# Changing a minibinder against a Chloroflexota carrier domain-containing protein

The starting design was a helical minibinder of 92 residues, seated against the helices and loops of a carrier domain-containing protein from Chloroflexota. All structures and outcomes here were computed rather than measured, and real binding may differ.

Target sequence, possibly one domain of the full protein: MDKQQIVDKVVQTVAEIQEASGRSAVGIGLSTRPVGGLEDFDSLNGVEATVMLSESLGVNIPEDCNPFISKDGKRALSVGEIADTISTYIGSEALVR

Starting binder: SELRELAEAFKEARREAEKSPEYREARKELRESGQAPEVEAKVWALQIQALSTRRAVELLYRNAKKNFPPGSRMVEVIDVAYEQRLAVLKAQ

The binder's first helix lay along the target helix bearing V47, E48, V51 and E55. Its second helix faced the target's acidic loop residues D40 and D42, and its third covered target S43 and L44. Its fourth reached from target V47 to another acidic loop, at target E63 and D64. Each mutant was made from the best design so far, the incumbent. Residues below belong to the binder unless marked as the target's.

Mutant 1. The first change was L6→F, in the first helix, where leucine rested on target V51. Predicted binding was essentially unchanged, and the starting design stayed. Phenylalanine rested on the same valine, while contacts elsewhere were both gained and lost. Either hydrophobic side chain apparently covered this spot adequately.

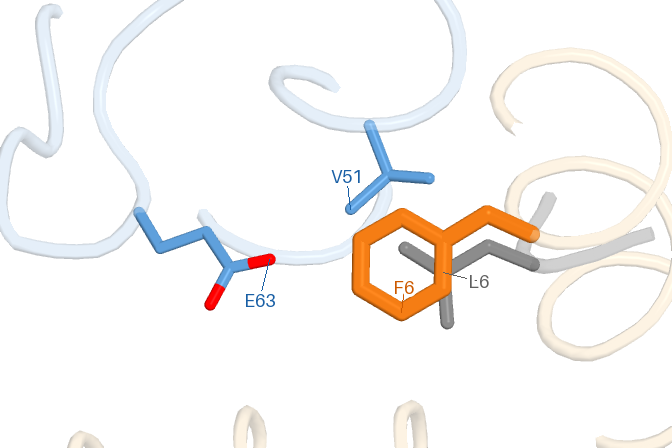
L6→F beside target V51 and E63, with the old side chain in gray, the new one in orange and target residues in blue. Here and below, any dashes link polar atoms that lie close in one sampled model; the text counts only contacts that most of the models share.

Mutant 2. A7→Y put a large aromatic ring in place of a first-helix alanine that only grazed target V51 and M52. The modelled interface deteriorated, and alanine was kept. Tyrosine reached target M52 and E55, but L6 came off target V51 and F10 came off target V47. The ring may have propped the helix away from its hydrophobic seat.

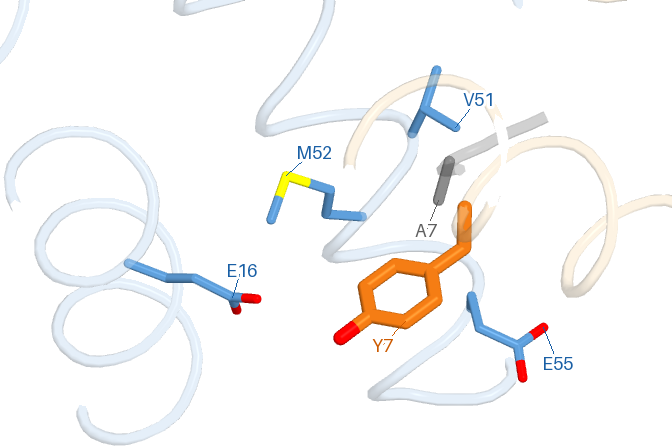
A7→Y with target E16, V51, M52 and E55.

Mutant 3. R4→K exchanged one positive side chain for another near the start of the first helix, where arginine lay against target E55 in a salt bridge. Predicted binding stayed about level, so the change was not adopted. Lysine hardly reached that glutamate, which suggested that this salt bridge had contributed little.

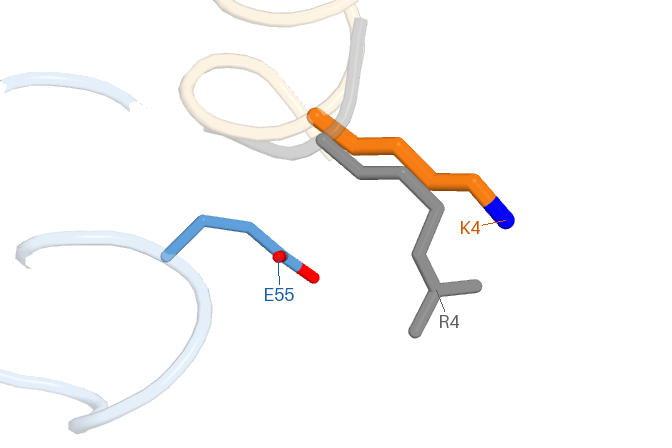
R4→K next to target E55.

Mutant 4. N67→Q lengthened a fourth-helix amide that had no consistent contact with the target. Predicted binding improved, and this mutant became the incumbent. Glutamine formed a hydrogen bond to target S43, and at the far end of the interface A7 replaced R4 in packing against target E55. The extra methylene probably brought the amide within reach of the serine.

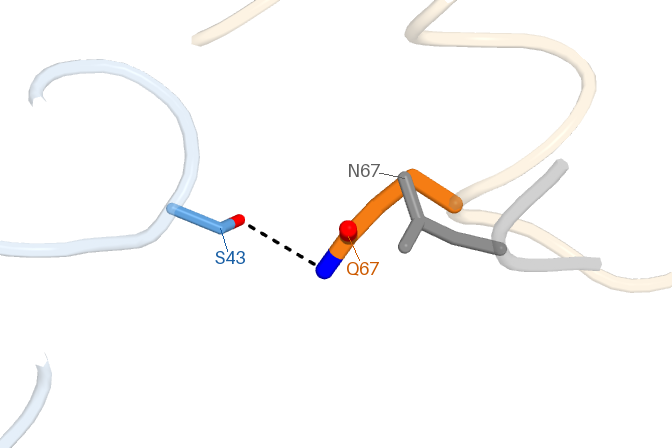
N67→Q next to target S43.

Mutant 5. R27→N put a short, neutral side chain in the second helix. The arginine had formed a salt bridge with target D42 and a hydrogen bond to the backbone of target D40, although it sat near the positive target R23. The modelled interface deteriorated, and the incumbent held. Asparagine only brushed target D42, and although Y23 gained a hydrogen bond to that residue, W44 lost its packing on target L44. The acidic loop seemed to need more reach and charge than asparagine offered.

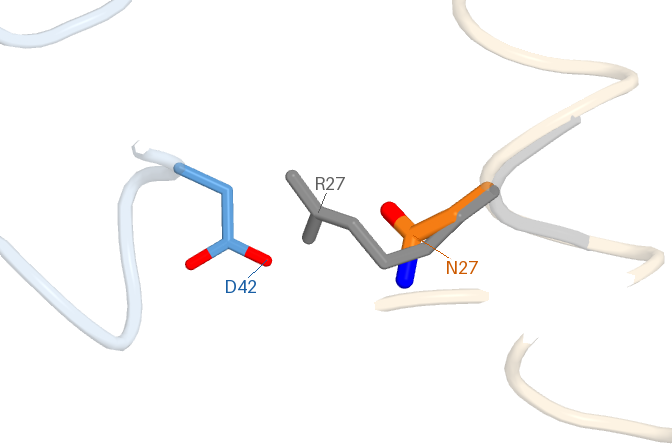
R27→N near target D42, with the old binder laid onto the new pose.

Mutant 6. L3→Q made the start of the first helix more polar, at a leucine that leaned on target S54 and E55. The modelled interface improved, and the change was carried forward with N67→Q. Glutamine preserved that packing and added a hydrogen bond to the backbone of target V59. Loops often leave backbone groups free for hydrogen bonding, and an amide could probably use this one as leucine could not.

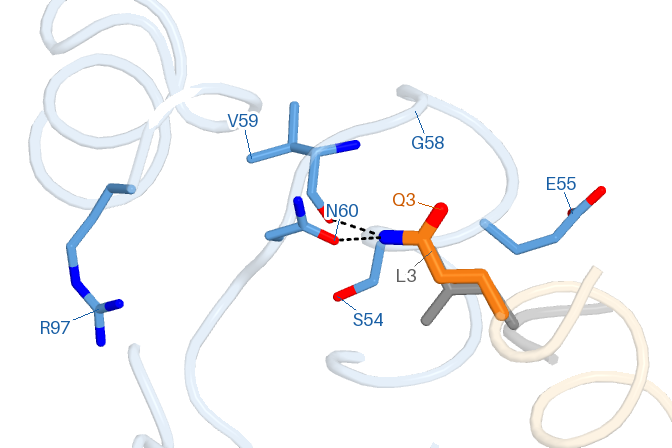
L3→Q among target S54, E55, G58, V59, N60 and R97.

Mutant 7. In the fourth helix, L59→Y replaced a leucine lying against target V51 and E63. There was no appreciable shift in predicted binding, and leucine stayed. Tyrosine kept those contacts and extended to target V47, but R55 lost its salt bridge with target E63 and some first-helix packing went too. The gains and losses may have cancelled.

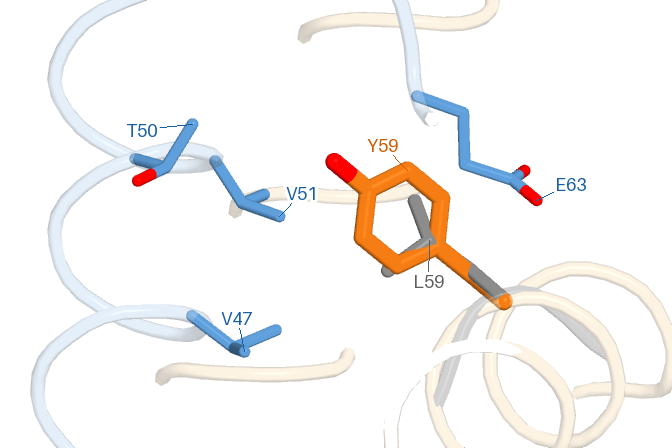
L59→Y with target V47, T50, V51 and E63.

Mutant 8. R27→N was next made in the incumbent carrying L3→Q/N67→Q, whose arginine still engaged target D42 and the backbone of target D40. Predicted binding was greatly reduced, and the mutant was dropped. Asparagine again made only glancing contact with target D42, and R31 no longer packed against target D40. New hydrophobic contacts around target V47 apparently could not make up for a looser hold on the acidic loop.

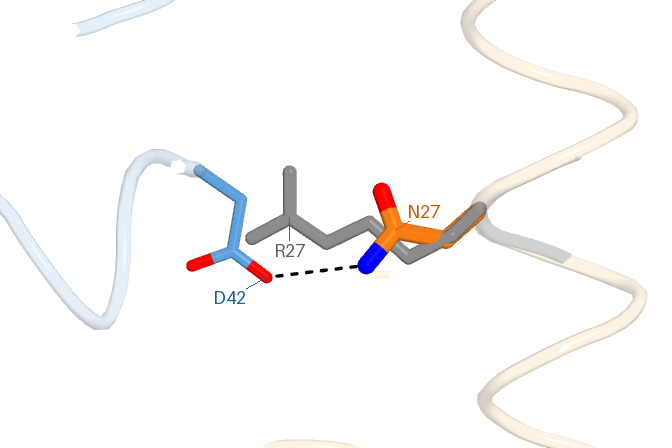
R27→N and target D42, with the old binder superimposed on the new pose.

Mutant 9. R27→E reversed the charge of the same arginine, which lay by target D40, D42 and R23. The modelled interface deteriorated sharply, and arginine was retained. The mutant could not be placed on the target with confidence, so no new contacts could be read. Repulsion from the target's aspartates plausibly outweighed any attraction to target R23.

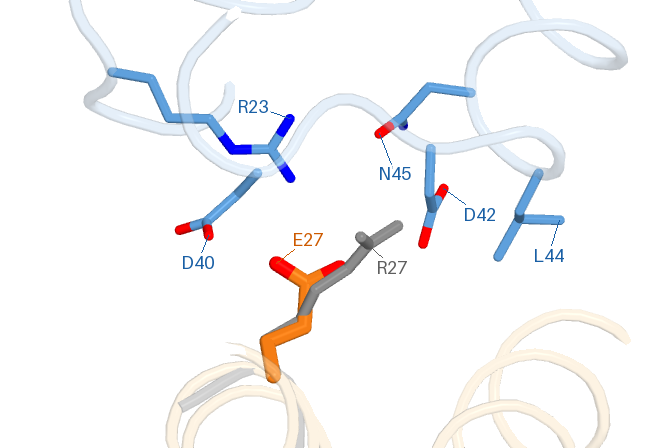
R27→E with target R23, D40, D42, L44 and N45, the mutant laid onto the earlier design's pose.

Mutant 10. Q3→K placed a charge where glutamine touched target S54 and E55 and hydrogen-bonded to the backbone of target V59. Predicted binding was about the same, leaving glutamine in place. Lysine kept the packing and took target N60 as its hydrogen-bond partner. The position seemed to suit a long side chain with a polar tip able to reach this loop, whether charged or neutral.

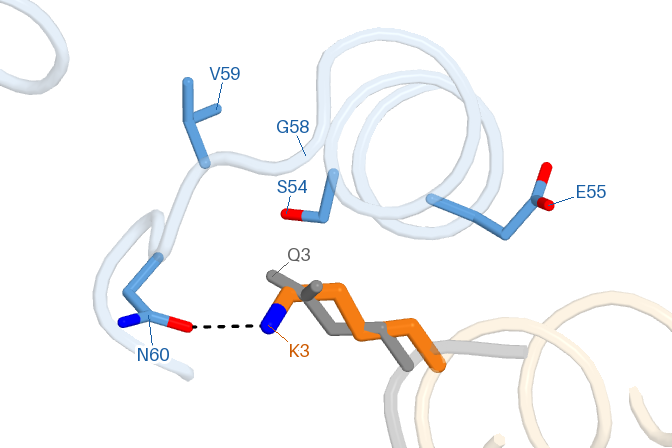
Q3→K among target S54, E55, G58, V59 and N60.

Mutant 11. F10→K replaced a first-helix ring that lay over target E48 and V51. The result was a large reduction in predicted binding, and the incumbent stood. Lysine still touched both residues, and target V47 as well, but formed no salt bridge with the glutamate. Further along, Q3 lost its packing on target S54 and E55, and A7 left target E55. A charge was probably costly beside the valines, and the flat ring may have helped seat the whole helix.

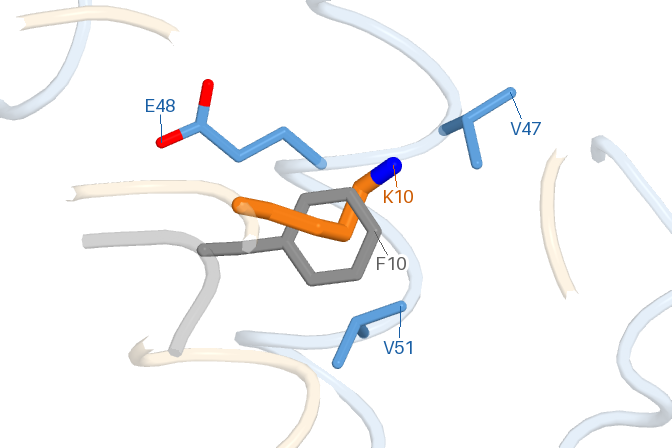
F10→K with target V47, E48 and V51.

Mutant 12. W44→F put a smaller aromatic in the third helix, where tryptophan covered target S43 and L44. Predicted binding was reduced, so tryptophan remained. Phenylalanine touched the same residues, yet A7 and K11 lost packing contacts and K66 lost its hydrogen bond to the backbone of target D64. The broader indole may have filled this site better and steadied the binder's position.

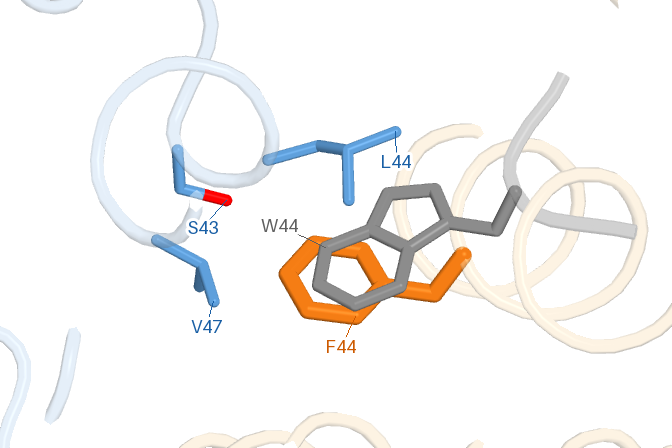
W44→F beside target S43, L44 and V47.

Mutant 13. K11→R altered a first-helix lysine that formed a salt bridge with target E16 and lay against target M52. Predicted binding improved, making L3→Q/K11→R/N67→Q the incumbent. Arginine had the same partners, and the shifts elsewhere were mixed, including a move of L60 from target L44 to target V47. The contacts did not clearly explain the gain, though the flat guanidinium group may have fitted the glutamate and methionine better.

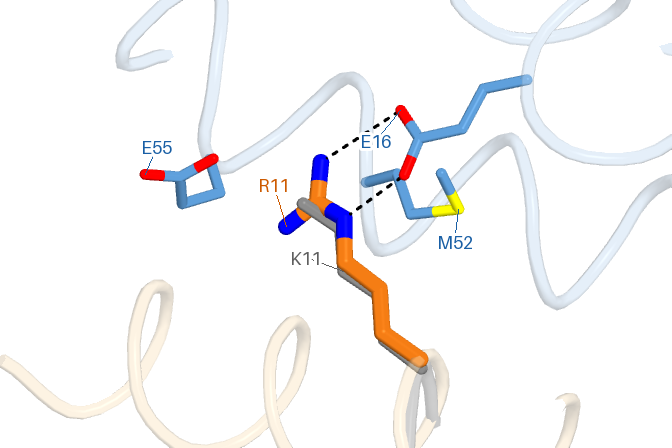
K11→R with target E16, M52 and E55.

Mutant 14. W44→F was then made in this new incumbent, where tryptophan still rested on target S43 and L44. The modelled interface deteriorated severely, and the change was discarded. Phenylalanine held only target L44, while E40 picked up a hydrogen bond to target S43. In both backgrounds an aromatic ring alone fell short, which pointed to tryptophan's size or shape.

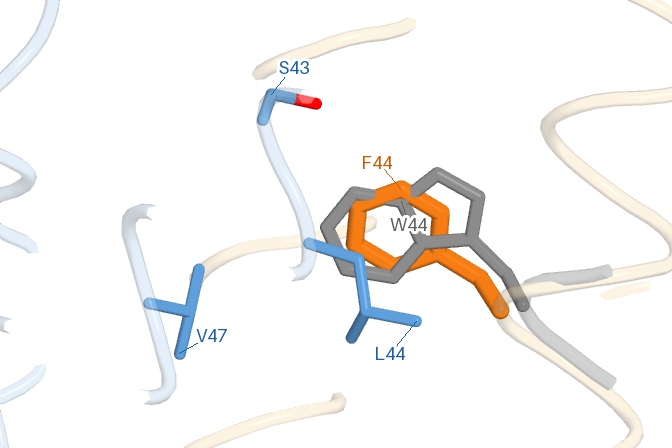
W44→F with target S43, L44 and V47.

Mutant 15. A7→Y was also revisited, now with alanine packed against target E55. Predicted binding was reduced, and the incumbent was kept. Tyrosine contacted target M52 and E55 as before, and R11 lost its own contact with that methionine. Once more, the ring seemed to gain its place at a neighbor's expense.

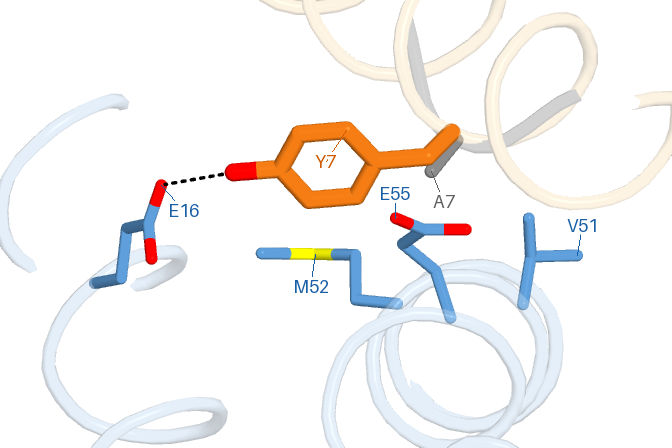
A7→Y among target E16, V51, M52 and E55.

Mutant 16. R27→K exchanged arginine for lysine where the incumbent paired with target D42, close to target R23. The modelled interface deteriorated, so arginine stayed. Lysine preserved the salt bridge and even hydrogen-bonded to the backbone of target D40, leaving no obvious cause among the contacts. Taken with the asparagine and glutamate mutants, this suggested that the loop favored the geometry of a guanidinium group as well as its charge.

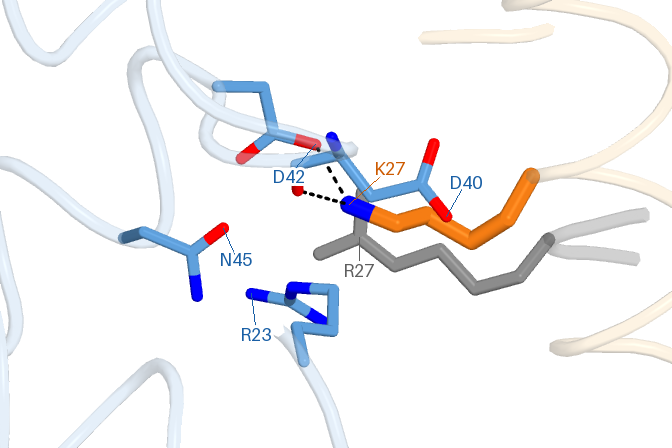
R27→K near target R23, D40, D42 and N45.

Mutant 17. R62→N put a short, neutral amide in place of a fourth-helix arginine that formed a salt bridge with target E63. Predicted binding was effectively unchanged, and the incumbent carried on. Asparagine made no lasting contact with the target. The bridge appeared dispensable, perhaps because R55 also paired with that glutamate.

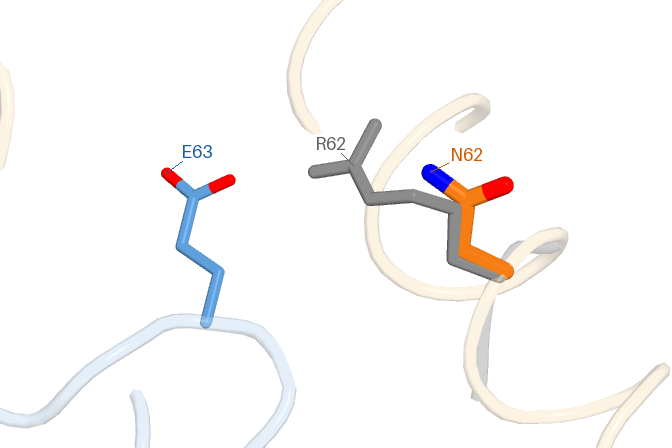
R62→N next to target E63.

Mutant 18. E18→F introduced an aromatic ring late in the first helix, where glutamate both touched and hydrogen-bonded to target S21. This reduced predicted binding and was not kept. Phenylalanine still lay against the serine but could not supply the hydrogen bond. A polar partner probably suited that hydroxyl better than extra hydrophobic surface did.

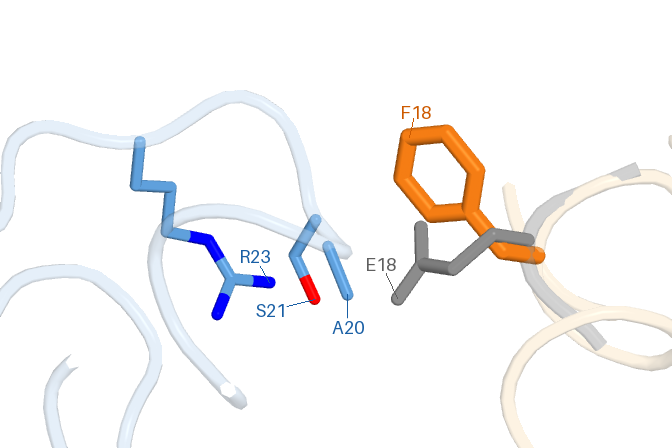
E18→F with target A20, S21 and R23.

Mutant 19. A7→H placed a polar ring at the alanine resting on target E55. The modelled interface deteriorated, and alanine was retained. Histidine packed against target M52 and E55 and hydrogen-bonded to the latter, but R11 came off target M52 and L60 shifted from target V47 to target L44. As with tyrosine, bulk here seemed to cost more than the new contacts returned.

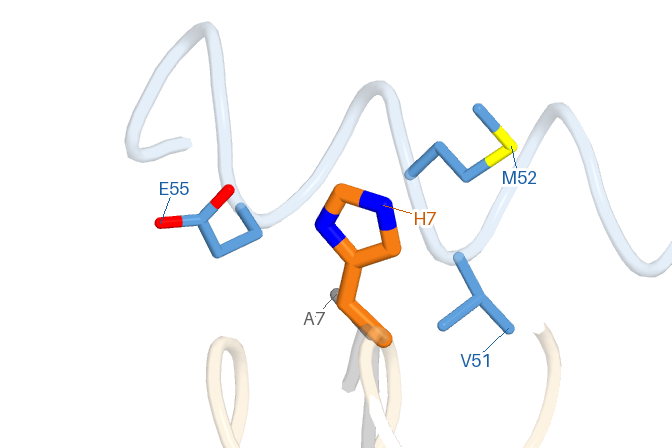
A7→H beside target V51, M52 and E55.

The best design overall was mutant 13, carrying L3→Q/K11→R/N67→Q. Its predicted binding was greatly improved over the start, and its interface was modelled with confidence.

Final binder: SEQRELAEAFREARREAEKSPEYREARKELRESGQAPEVEAKVWALQIQALSTRRAVELLYRNAKKQFPPGSRMVEVIDVAYEQRLAVLKAQ

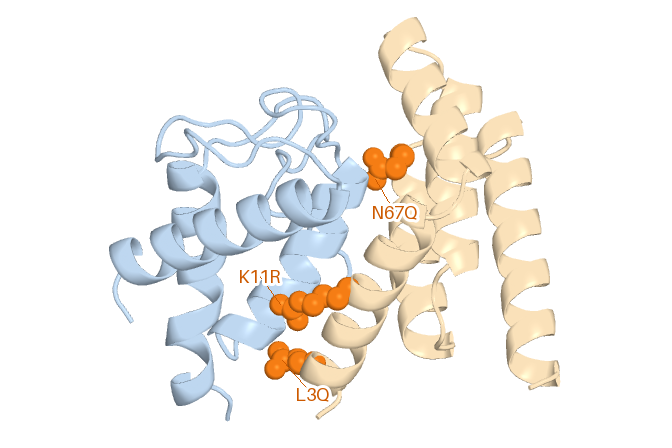
The whole final complex, with the target in pale blue, the binder in pale orange and the side chains of L3→Q/K11→R/N67→Q as orange spheres.

The predictions favored a binder that covered the target's hydrophobic L44, V47 and V51 and surrounded them with polar contacts. F10 and W44 were important to that cover, joined by Q47, L59, L60 and N63. Position 10 favored its hydrophobic ring over lysine, and position 44 favored tryptophan over phenylalanine. Positions 6 and 59 accepted aromatics in place of leucine without benefit.

Around that center, the predictions favored arginine at 27 for the target's D40 and D42 loop, and arginine at 11 for target E16 and M52. They also favored hydrogen-bonding side chains with enough reach: glutamine at 67 for target S43, glutamine or lysine at 3 for the target's V59 and N60 loop, and glutamate at 18 for target S21. Salt bridges were not all equal, since those at positions 4 and 62 could each be lost at little predicted cost.

The changes to avoid, by these predictions, were bulky rings at 7, a hydrophobic ring at 18, lysine at 10, a smaller ring at 44, and every replacement tried at 27, especially the short neutral and the acidic ones.